# Reading a nanobody interface on a Caulobacter toxin

The target is a toxin of the RelE/ParE family, from a type II toxin-antitoxin system in an unclassified Caulobacter. The sequence used here may be just one domain of the protein.

Target sequence: MSFTVSVSARAQTDVRRLDVQLSAHSPRAAARLGLLLENALDSLVEAPMRGRLVGRTAREINIPFGRSGYIIRYRVSGRRVIVTRIWHGLEDREP

The binder is a nanobody of 121 residues.

Starting design: QVQLVESGGGLVQAGGSLRLSCAASGRISVIRYMGWFRQAPGKEREFVAVVQDWLGLIDYAHSVKGRFTISRDNAKNTVYLQMNSLKPEDTAVYYCAVRRRGRSPGDYVYWGQGTQVTVSS

Backbone model:
Amino acid sequence: MSFTVSVSARAQTDVRRLDVQLSAHSPRAAARLGLLLENALDSLVEAPMRGRLVGRTAREINIPFGRSGYIIRYRVSGRRVIVTRIWHGLEDREP
Amino acid sequence: QVQLVESGGGLVQAGGSLRLSCAASGRISVIRYMGWFRQAPGKEREFVAVVQDWLGLIDYAHSVKGRFTISRDNAKNTVYLQMNSLKPEDTAVYYCAVRRRGRSPGDYVYWGQGTQVTVSS
């Protein structure tokens, strides 16, 4: 069963911020993070329920990365998956 | 099958601008990257710019950074290349290309027929 995955404007802004921050220290690490995020999003096309439920429809997946990780927050509605936020694992998480 | 149609090429004086378009049709749901390459006479095809579908991340060849801007219109399945401050060295056939997720950076699987850009001195 395939779902339609989309990434919100706010989540794209999150990614841009994380990319800039990581690229300042390691462009290679930033490129690797981009690939891992895309792999994780690709998994949601076929397996959107793999993420831990954190609200009525909101779910999260954890992306291991070195000693820290990244979190993708998304929601599932019908056959649509909407990625709403992406954070570094140690960040303050606001709605 | 994915079909790609480029447009917007032409002749322009050095320092001028052009905007290229590439419209995608067909099985577009498998596309994750849309980009531009170019090939000058007697030279190998070279990367120009790329944009990722979901993440919106963008990359440019060093030679065009700051002068060229890639963008996407999701509603039209179209990618654009705004080329400013054009130089004679930018003269080439410009190709639109796409690749799917999980392929090597060089694994572009669908290509347009190209559009000529000529920059005169």
């Amino acid at each position: 069963m395939s779902f339609t995955v989309s990434v919100s404007a706010r989540a794209q802004t999150d990614v841009r911020r994380l990319d800039v921050q990581l690229s300042a220290h390691s462009p290679r690490a930033a490129a690797r993070l981009g690939l891992l995020l895309e792999n994780a999003l690709d998994s949601l096309v076929e397996a959107p329920m793999r993420g831990r439920l954190v609200g009525r429809t909101a779910r999260e997946i954890n992306i291991p990365f070195g000693r820290s990780g990244y979190i993708i927050r998304y929601r599932v509605s019908g056959r649509r998956v909407i990625v709403t936020r992406i954070w570094h694992g140690l960040e303050d998480r606001e709605p | 099958q994915v079909q790609l149609v480029e447009s917007g090429g032409g002749l322009v004086q050095a320092g001028g601008s052009l905007r290229l378009s590439c419209a995608a049709s067909g099985r577009i749901s498998v596309i994750r990257y849309m980009g531009w390459f170019r090939q000058a006479p007697g030279k190998e095809r070279e990367f120009v710019a790329v944009v990722q579908d979901w993440l919106g991340l963008i990359d440019y060849a060093h030679s065009v950074k700051g002068r060229f801007t890639i963008s996407r219109d999701n509603a039209k399945n179209t990618v654009y290349l705004q080329m400013n401050s054009l130089k004679p060295e930018d003269t080439a056939v410009y190709y639109c290309a796409v690749r799917r997720r999980g392929r090597s950076p060089g694994d572009y699987v669908y290509w347009g027929q190209g559009t000529q850009v000529t920059v005169s001195s």

Both chains are numbered sequentially, without an antibody numbering scheme. The site on the target is mostly helical, with Val5 and Val7 contributed by a strand. It mixes nonpolar residues such as Val15, Leu37 and Leu41 with acidic ones such as Asp19, Glu38 and Asp42. The nanobody starts out meeting it with Arg32 and Tyr33 in CDR1, Trp54, Leu55 and Leu57 in CDR2, and Arg101 in CDR3.

All the structures and binding changes here come from computation, and none is measured in the lab. Each design makes one substitution in the best design so far and is compared with it.

## W54E

Does W54E undermine what the starting design does well? Yes, it is predicted to weaken binding.

The binder's Trp54 lies against the target's Val5, Val7, Leu41, Asp42 and Val45. It also hydrogen-bonds to the backbone of Val5 and, through its own backbone, to Gln12. With glutamate, the binder has no reliable modelled position. A likely cause is the negative charge brought close to the target's Glu38 and Asp42.

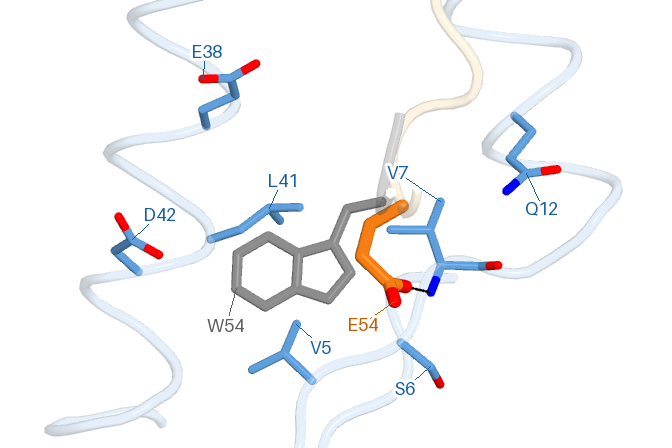
W54E near the target's Val5, Val7, Glu38 and Asp42, with the old side chain in gray, the new one in orange and target residues in blue. Dashes in these pictures mark polar contacts in a single prediction; only those that persist from model to model count as bonds in the text.

## Y108F

What happens to binding if we go with Y108F? Predicted binding gets weaker.

Tyr108, in the binder's CDR3, makes no consistent contact with the target, yet removing its hydroxyl leaves the modelled complex uncertain. The contacts don't explain this result.

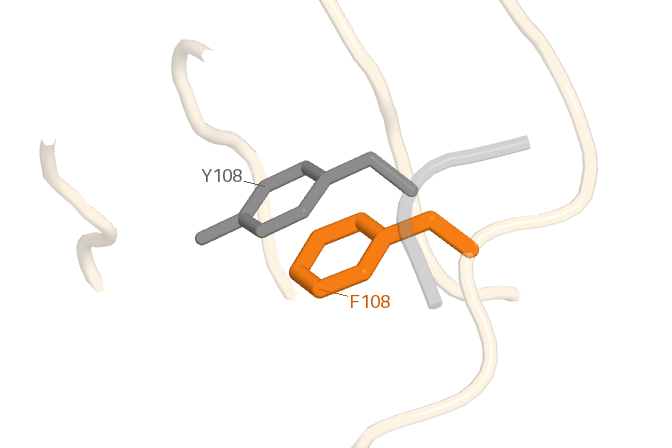
Y108F, with no target residue close enough to draw.

## R32K

Is R32K likely to hurt the interaction? Yes, it is expected to hurt it badly.

The binder's Arg32 forms a salt bridge with the target's Asp42. Lysine keeps the positive charge, but no dependable binding arrangement emerges. Arginine reaches farther and can offer a carboxylate two hydrogen bonds at once, so the geometry probably matters along with the charge.

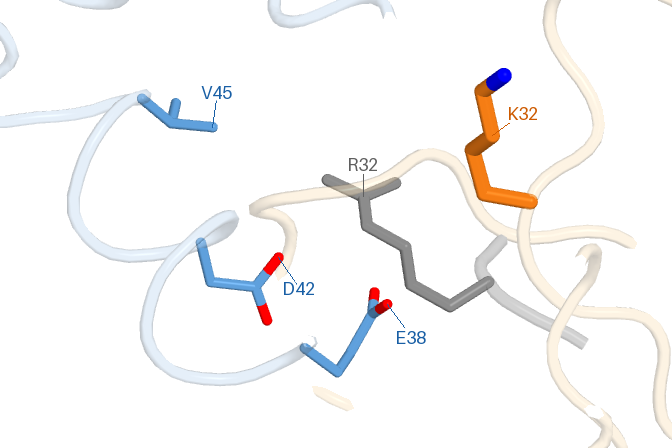
R32K beside the target's Glu38, Asp42 and Val45.

## R32A

Could R32A give the binder a tighter hold? No, the predicted hold is far looser.

Alanine has neither the charge nor the length to pair with the target's Asp42, and the binder's placement is again unclear. Together with the lysine result, this suggests that the arginine salt bridge is an anchor.

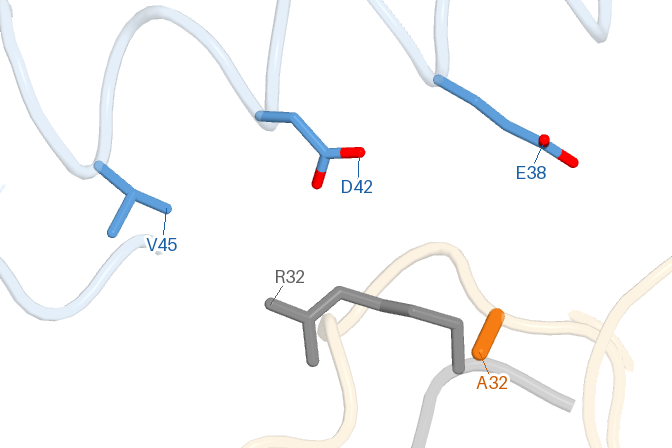
R32A with the target's Glu38, Asp42 and Val45.

## L57I

Should we expect L57I to improve, impair or maintain binding? The prediction is that it impairs binding.

The binder's Leu57 rests on the target's Val15 and Asp19. Isoleucine is the same size and similarly nonpolar, but it gives no convincing complex. It branches closer to the backbone, which may spoil the fit.

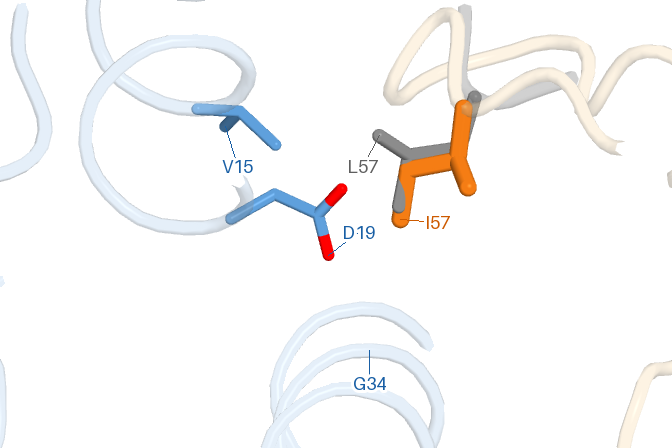
L57I near the target's Val15, Asp19 and Gly34.

## R101I

Does R101I undercut the starting design's grip? Yes, the computed grip is much weaker.

Arg101 reaches from the binder's CDR3 to lie against the target's Asp42. With isoleucine, the binder can't be placed with confidence. Even without a salt bridge, a long, positive side chain plausibly suits this acidic surface better than a short hydrocarbon does.

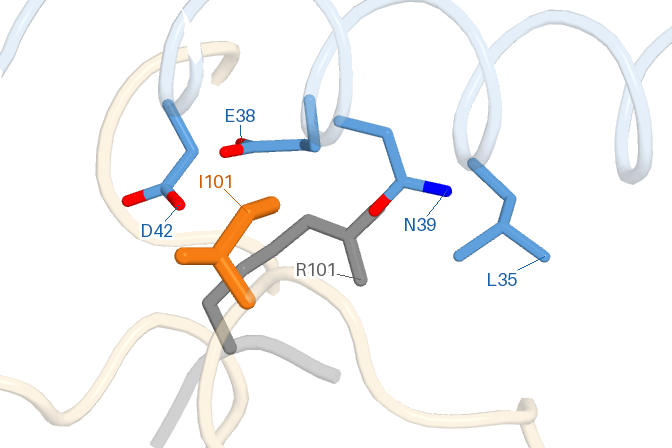
R101I by the target's Leu35, Glu38, Asn39 and Asp42.

## L55H

How does binding respond to L55H? In the model, it gets much weaker.

The binder's Leu55 nestles against the target's Val15, Gly34 and Leu37, a nonpolar patch. Histidine brings a flat, polar ring, and the complex loses any well-defined arrangement. Both its shape and its polarity could be a poor match for that patch.

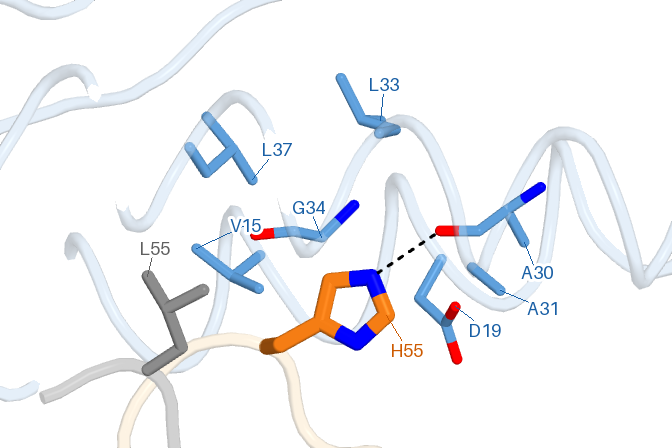
L55H near the target's Val15, Gly34 and Leu37.

## L57D

Would L57D be likely to harm the interaction? Yes, and the predicted harm is large.

Aspartate replaces the binder's leucine contact on the target's Val15 and Asp19, and no trustworthy complex results. It has little nonpolar surface to offer Val15 and would probably repel Asp19, which may be why it costs more than isoleucine.

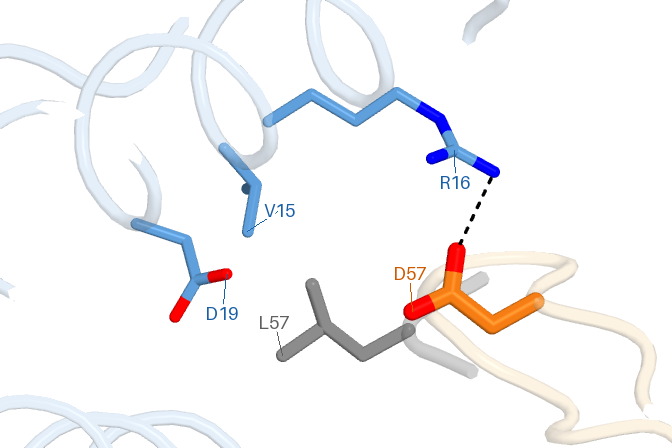
L57D with the target's Val15, Arg16 and Asp19.

## Q52D

Could Q52D tighten the binder's hold? No, the modelled hold is looser.

Gln52, in the binder's CDR2, only grazes the target's Glu38, and the shorter aspartate keeps no lasting contact at all. So little contact is lost that the added negative charge near Glu38 may be the greater problem.

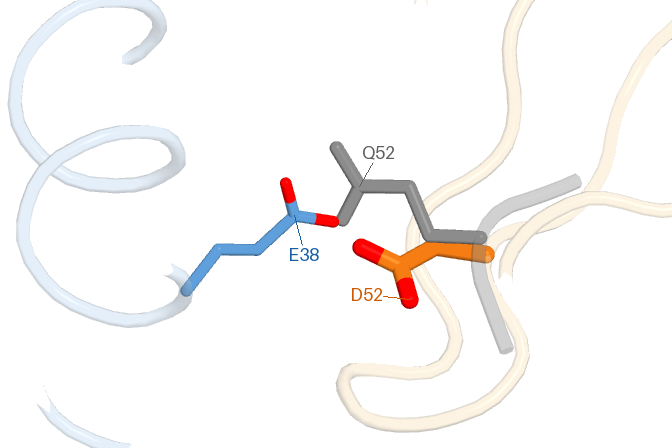
Q52D and the target's Glu38.

## L55Q

Is L55Q more likely to improve, impair or maintain binding? It is predicted to impair binding severely.

Glutamine is close to leucine in size but ends in a polar amide. Where the binder's Leu55 covers the target's Val15, Gly34 and Leu37, Gln55 yields no settled binding position. Burying an amide without hydrogen-bond partners is costly, which could account for the loss.

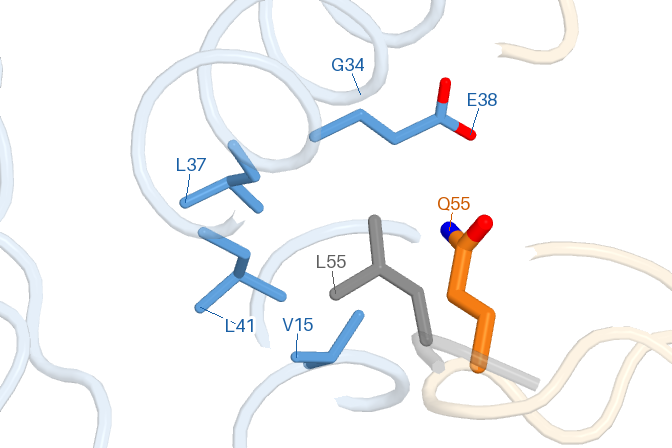
L55Q among the target's Val15, Gly34, Leu37 and Leu41.

## R101L

Does R101L undermine what already works against the target? Yes, predicted binding falls sharply.

Like isoleucine, leucine replaces the binder's arginine next to the target's Asp42 and leaves the complex poorly defined. Two differently branched hydrocarbons fare alike, which points to the loss of arginine's charge or reach.

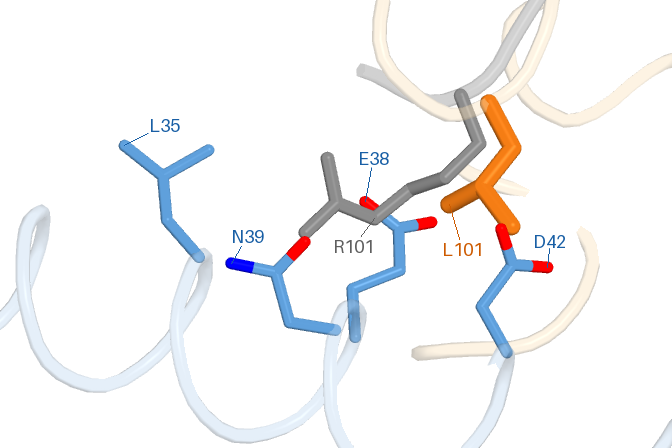
R101L laid onto the earlier design's pose, near the target's Leu35, Glu38, Asn39 and Asp42.

## W54R

What happens to binding with W54R? Predicted binding improves, and this becomes the best design so far.

The binder's Arg54 gives up tryptophan's contacts with the target's Val5, Val7 and Val45, but keeps the packing on Leu41 and the backbone hydrogen bond to Gln12. It adds salt bridges to both Glu38 and Asp42. Nearby, the binder's Leu55 gains contact with the target's Glu38 and Leu41, while the binder's Tyr33 loses its hydrogen bond to Glu38.

Glutamate and arginine push the prediction in opposite directions here, so charge complementarity is the likely explanation. The designs that follow carry W54R.

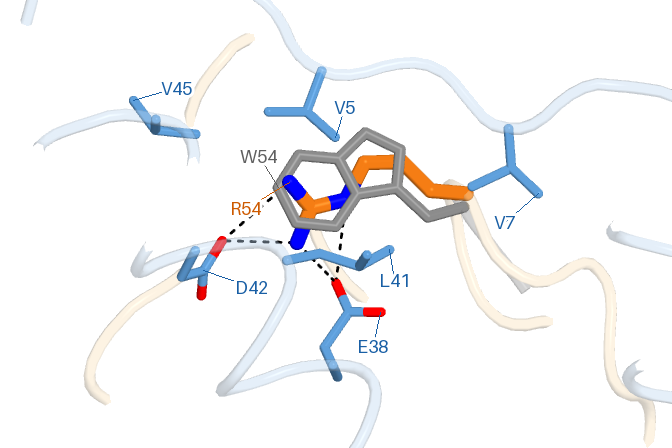
W54R with the target's Val5, Val7, Glu38, Leu41, Asp42 and Val45.

## P105R

Is P105R likely to hurt the interaction? No, the predicted interaction stays about the same.

Pro105, in the binder's CDR3, touches the target's Leu35, whereas Arg105 finds no regular partner. The binder gains hydrogen bonds from Tyr33 and the Gly102 backbone to the target's Glu38, and from Arg101 to the target's Asn39. It loses the Arg54 salt bridge to Glu38 and the Arg101 packing on Asp42. These changes seem to cancel, and proline stays.

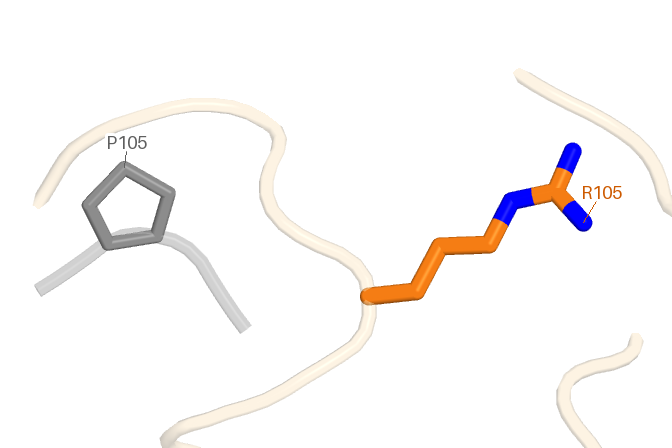
P105R, with the old binder laid onto the new pose and no target residue close enough to draw.

## I28T

Could I28T give the binder a firmer hold? No, the computed hold stays similar.

Neither isoleucine nor threonine at this spot in the binder's CDR1 engages the target consistently, so the change in polarity has little to act on. Ile28 is kept.

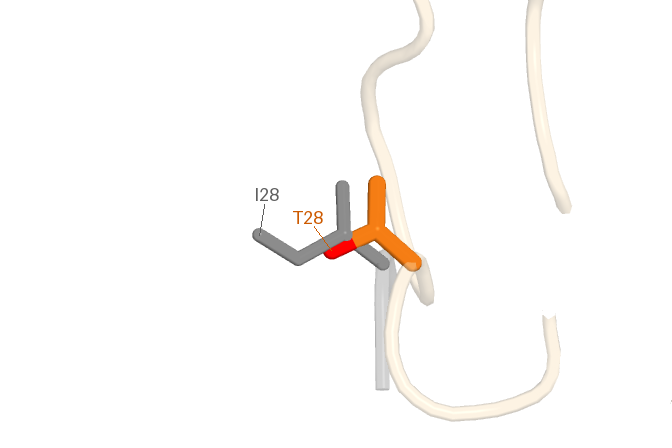
I28T, with no target residue near enough to show.

## Q52W

Would Q52W improve, impair or maintain binding? It is expected to impair binding greatly.

In the best design so far, the binder's Gln52 just brushes the target's Gly34. Tryptophan leaves no credible binding arrangement. Glycine lets a partner come very close to a helix, and there may simply be no room for a large double ring.

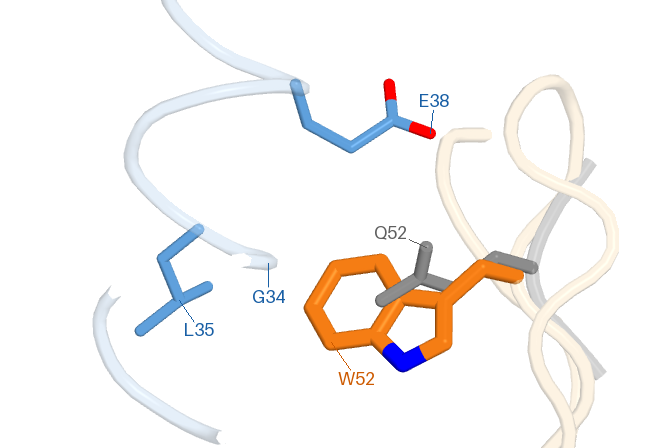
Q52W beside the target's Gly34, Leu35 and Glu38.

## L55F

Does L55F undermine the best design so far? Yes, the predicted loss of binding is large.

The binder's Leu55 now sits against the target's Leu37, Glu38 and Leu41. Phenylalanine keeps those contacts and also reaches Val7, Val15 and Ile86, so the contacts alone don't explain the drop. The rigid ring may fit awkwardly, and touching more residues need not mean fitting better.

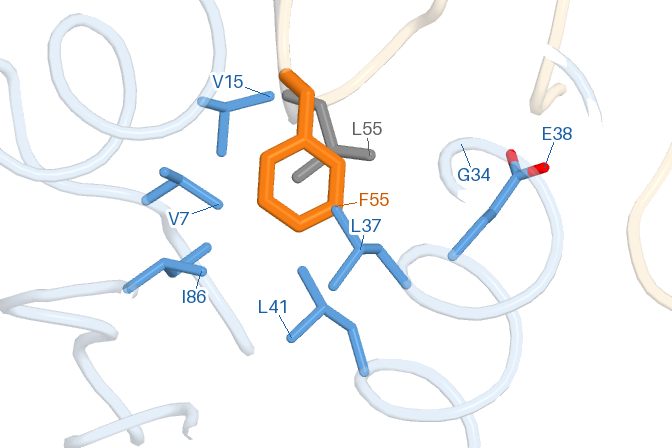
L55F among the target's Val7, Val15, Leu37, Glu38, Leu41 and Ile86.

## L55P

Where does L55P leave binding? It leaves it much weaker in the prediction.

The binder loses leucine's fit against the target's Leu37, Glu38 and Leu41, and its position becomes doubtful. Proline has less reach and restricts the backbone, which could distort CDR2. With polar, aromatic and cyclic replacements all costly, this position appears to depend on leucine's shape as well as its nonpolar character.

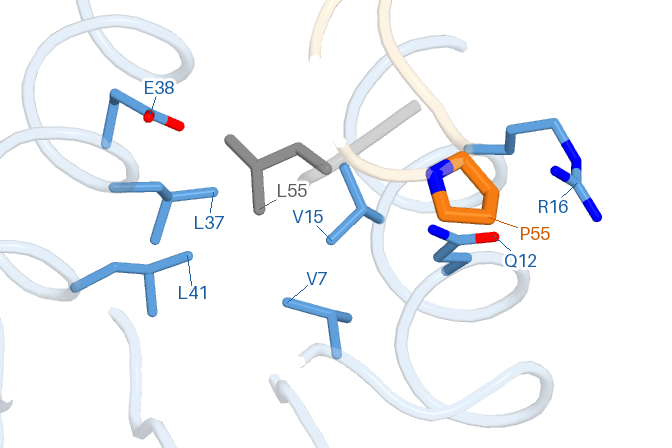
L55P laid onto the earlier design's pose, near the target's Val15, Leu37, Glu38 and Leu41.

## L57V

Can we expect L57V to hurt the interaction? Yes, the modelled interaction is weaker.

The binder's Leu57 sits firmly on the target's Val15 and Asp19, while the shorter valine only skims them. Like isoleucine, valine branches next to the backbone. Leucine probably works because it carries its nonpolar bulk farther out, where the target is.

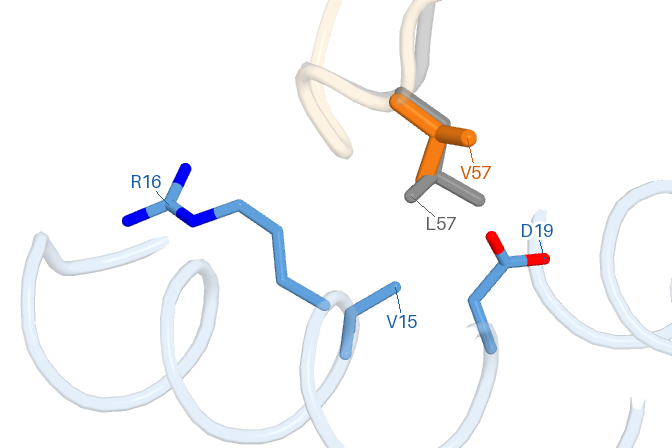
L57V with the target's Val15, Arg16 and Asp19.

## D53V

Could D53V give the binder a tighter hold? Yes, the predicted hold is tighter, making this the best design so far.

Neither Asp53 nor Val53, in the binder's CDR2, makes a persistent contact with the target. The gain shows up next door, where the binder's Gln52 now packs against the target's Gly34 and hydrogen-bonds to Glu38. The effect seems indirect: valine may reshape the loop, or removing a negative charge may ease the approach to an acidic surface.

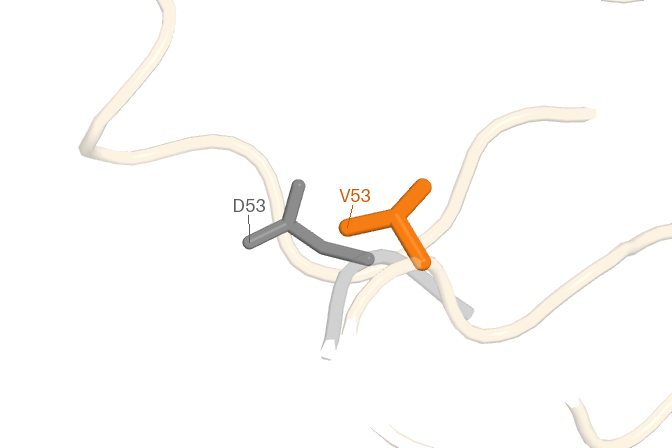
D53V, with no target residue close enough to draw.

## What this target wants from a binder

The best design overall carries D53V and W54R. It is predicted to bind far better than the starting design, although confidence in its modelled interface is only moderate.

Final design: QVQLVESGGGLVQAGGSLRLSCAASGRISVIRYMGWFRQAPGKEREFVAVVQVRLGLIDYAHSVKGRFTISRDNAKNTVYLQMNSLKPEDTAVYYCAVRRRGRSPGDYVYWGQGTQVTVSS

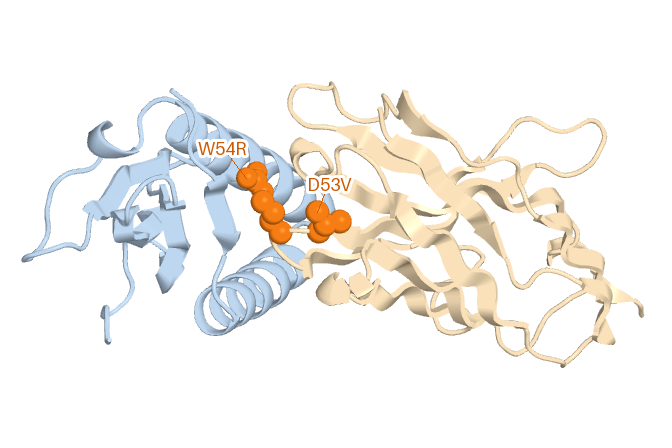
The final complex, with the target in pale blue, the binder in pale orange and the side chains that differ from the start as orange spheres.

The predictions favor arginines facing the target's acidic helix. In the final model, the binder's Arg32 forms a salt bridge with the target's Asp42, Arg54 with Glu38 and Asp42, and Arg101 with Glu46. Placement appears to matter, since an extra arginine at binder position 105 brings no predicted gain.

Beside these charges, the predictions favor two leucines. The binder's Leu55 covers the target's Val15, Leu37, Glu38 and Leu41, and its Leu57 covers Val15 and Asp19. At binder position 52 they favor a slim, neutral hydrogen-bonding side chain, with glutamine reaching the target's Gly34 and Glu38. Valine is preferred to aspartate at 53, and tyrosine to phenylalanine at 108, though neither position holds a steady contact.

The changes to avoid, according to these models, are acidic side chains across binder positions 52 to 54 and at 57, large rings at 52 or 55, and lysine or alanine at 32. Hydrocarbons at 101 also do poorly, as does every tested replacement for either leucine, even the closely similar ones.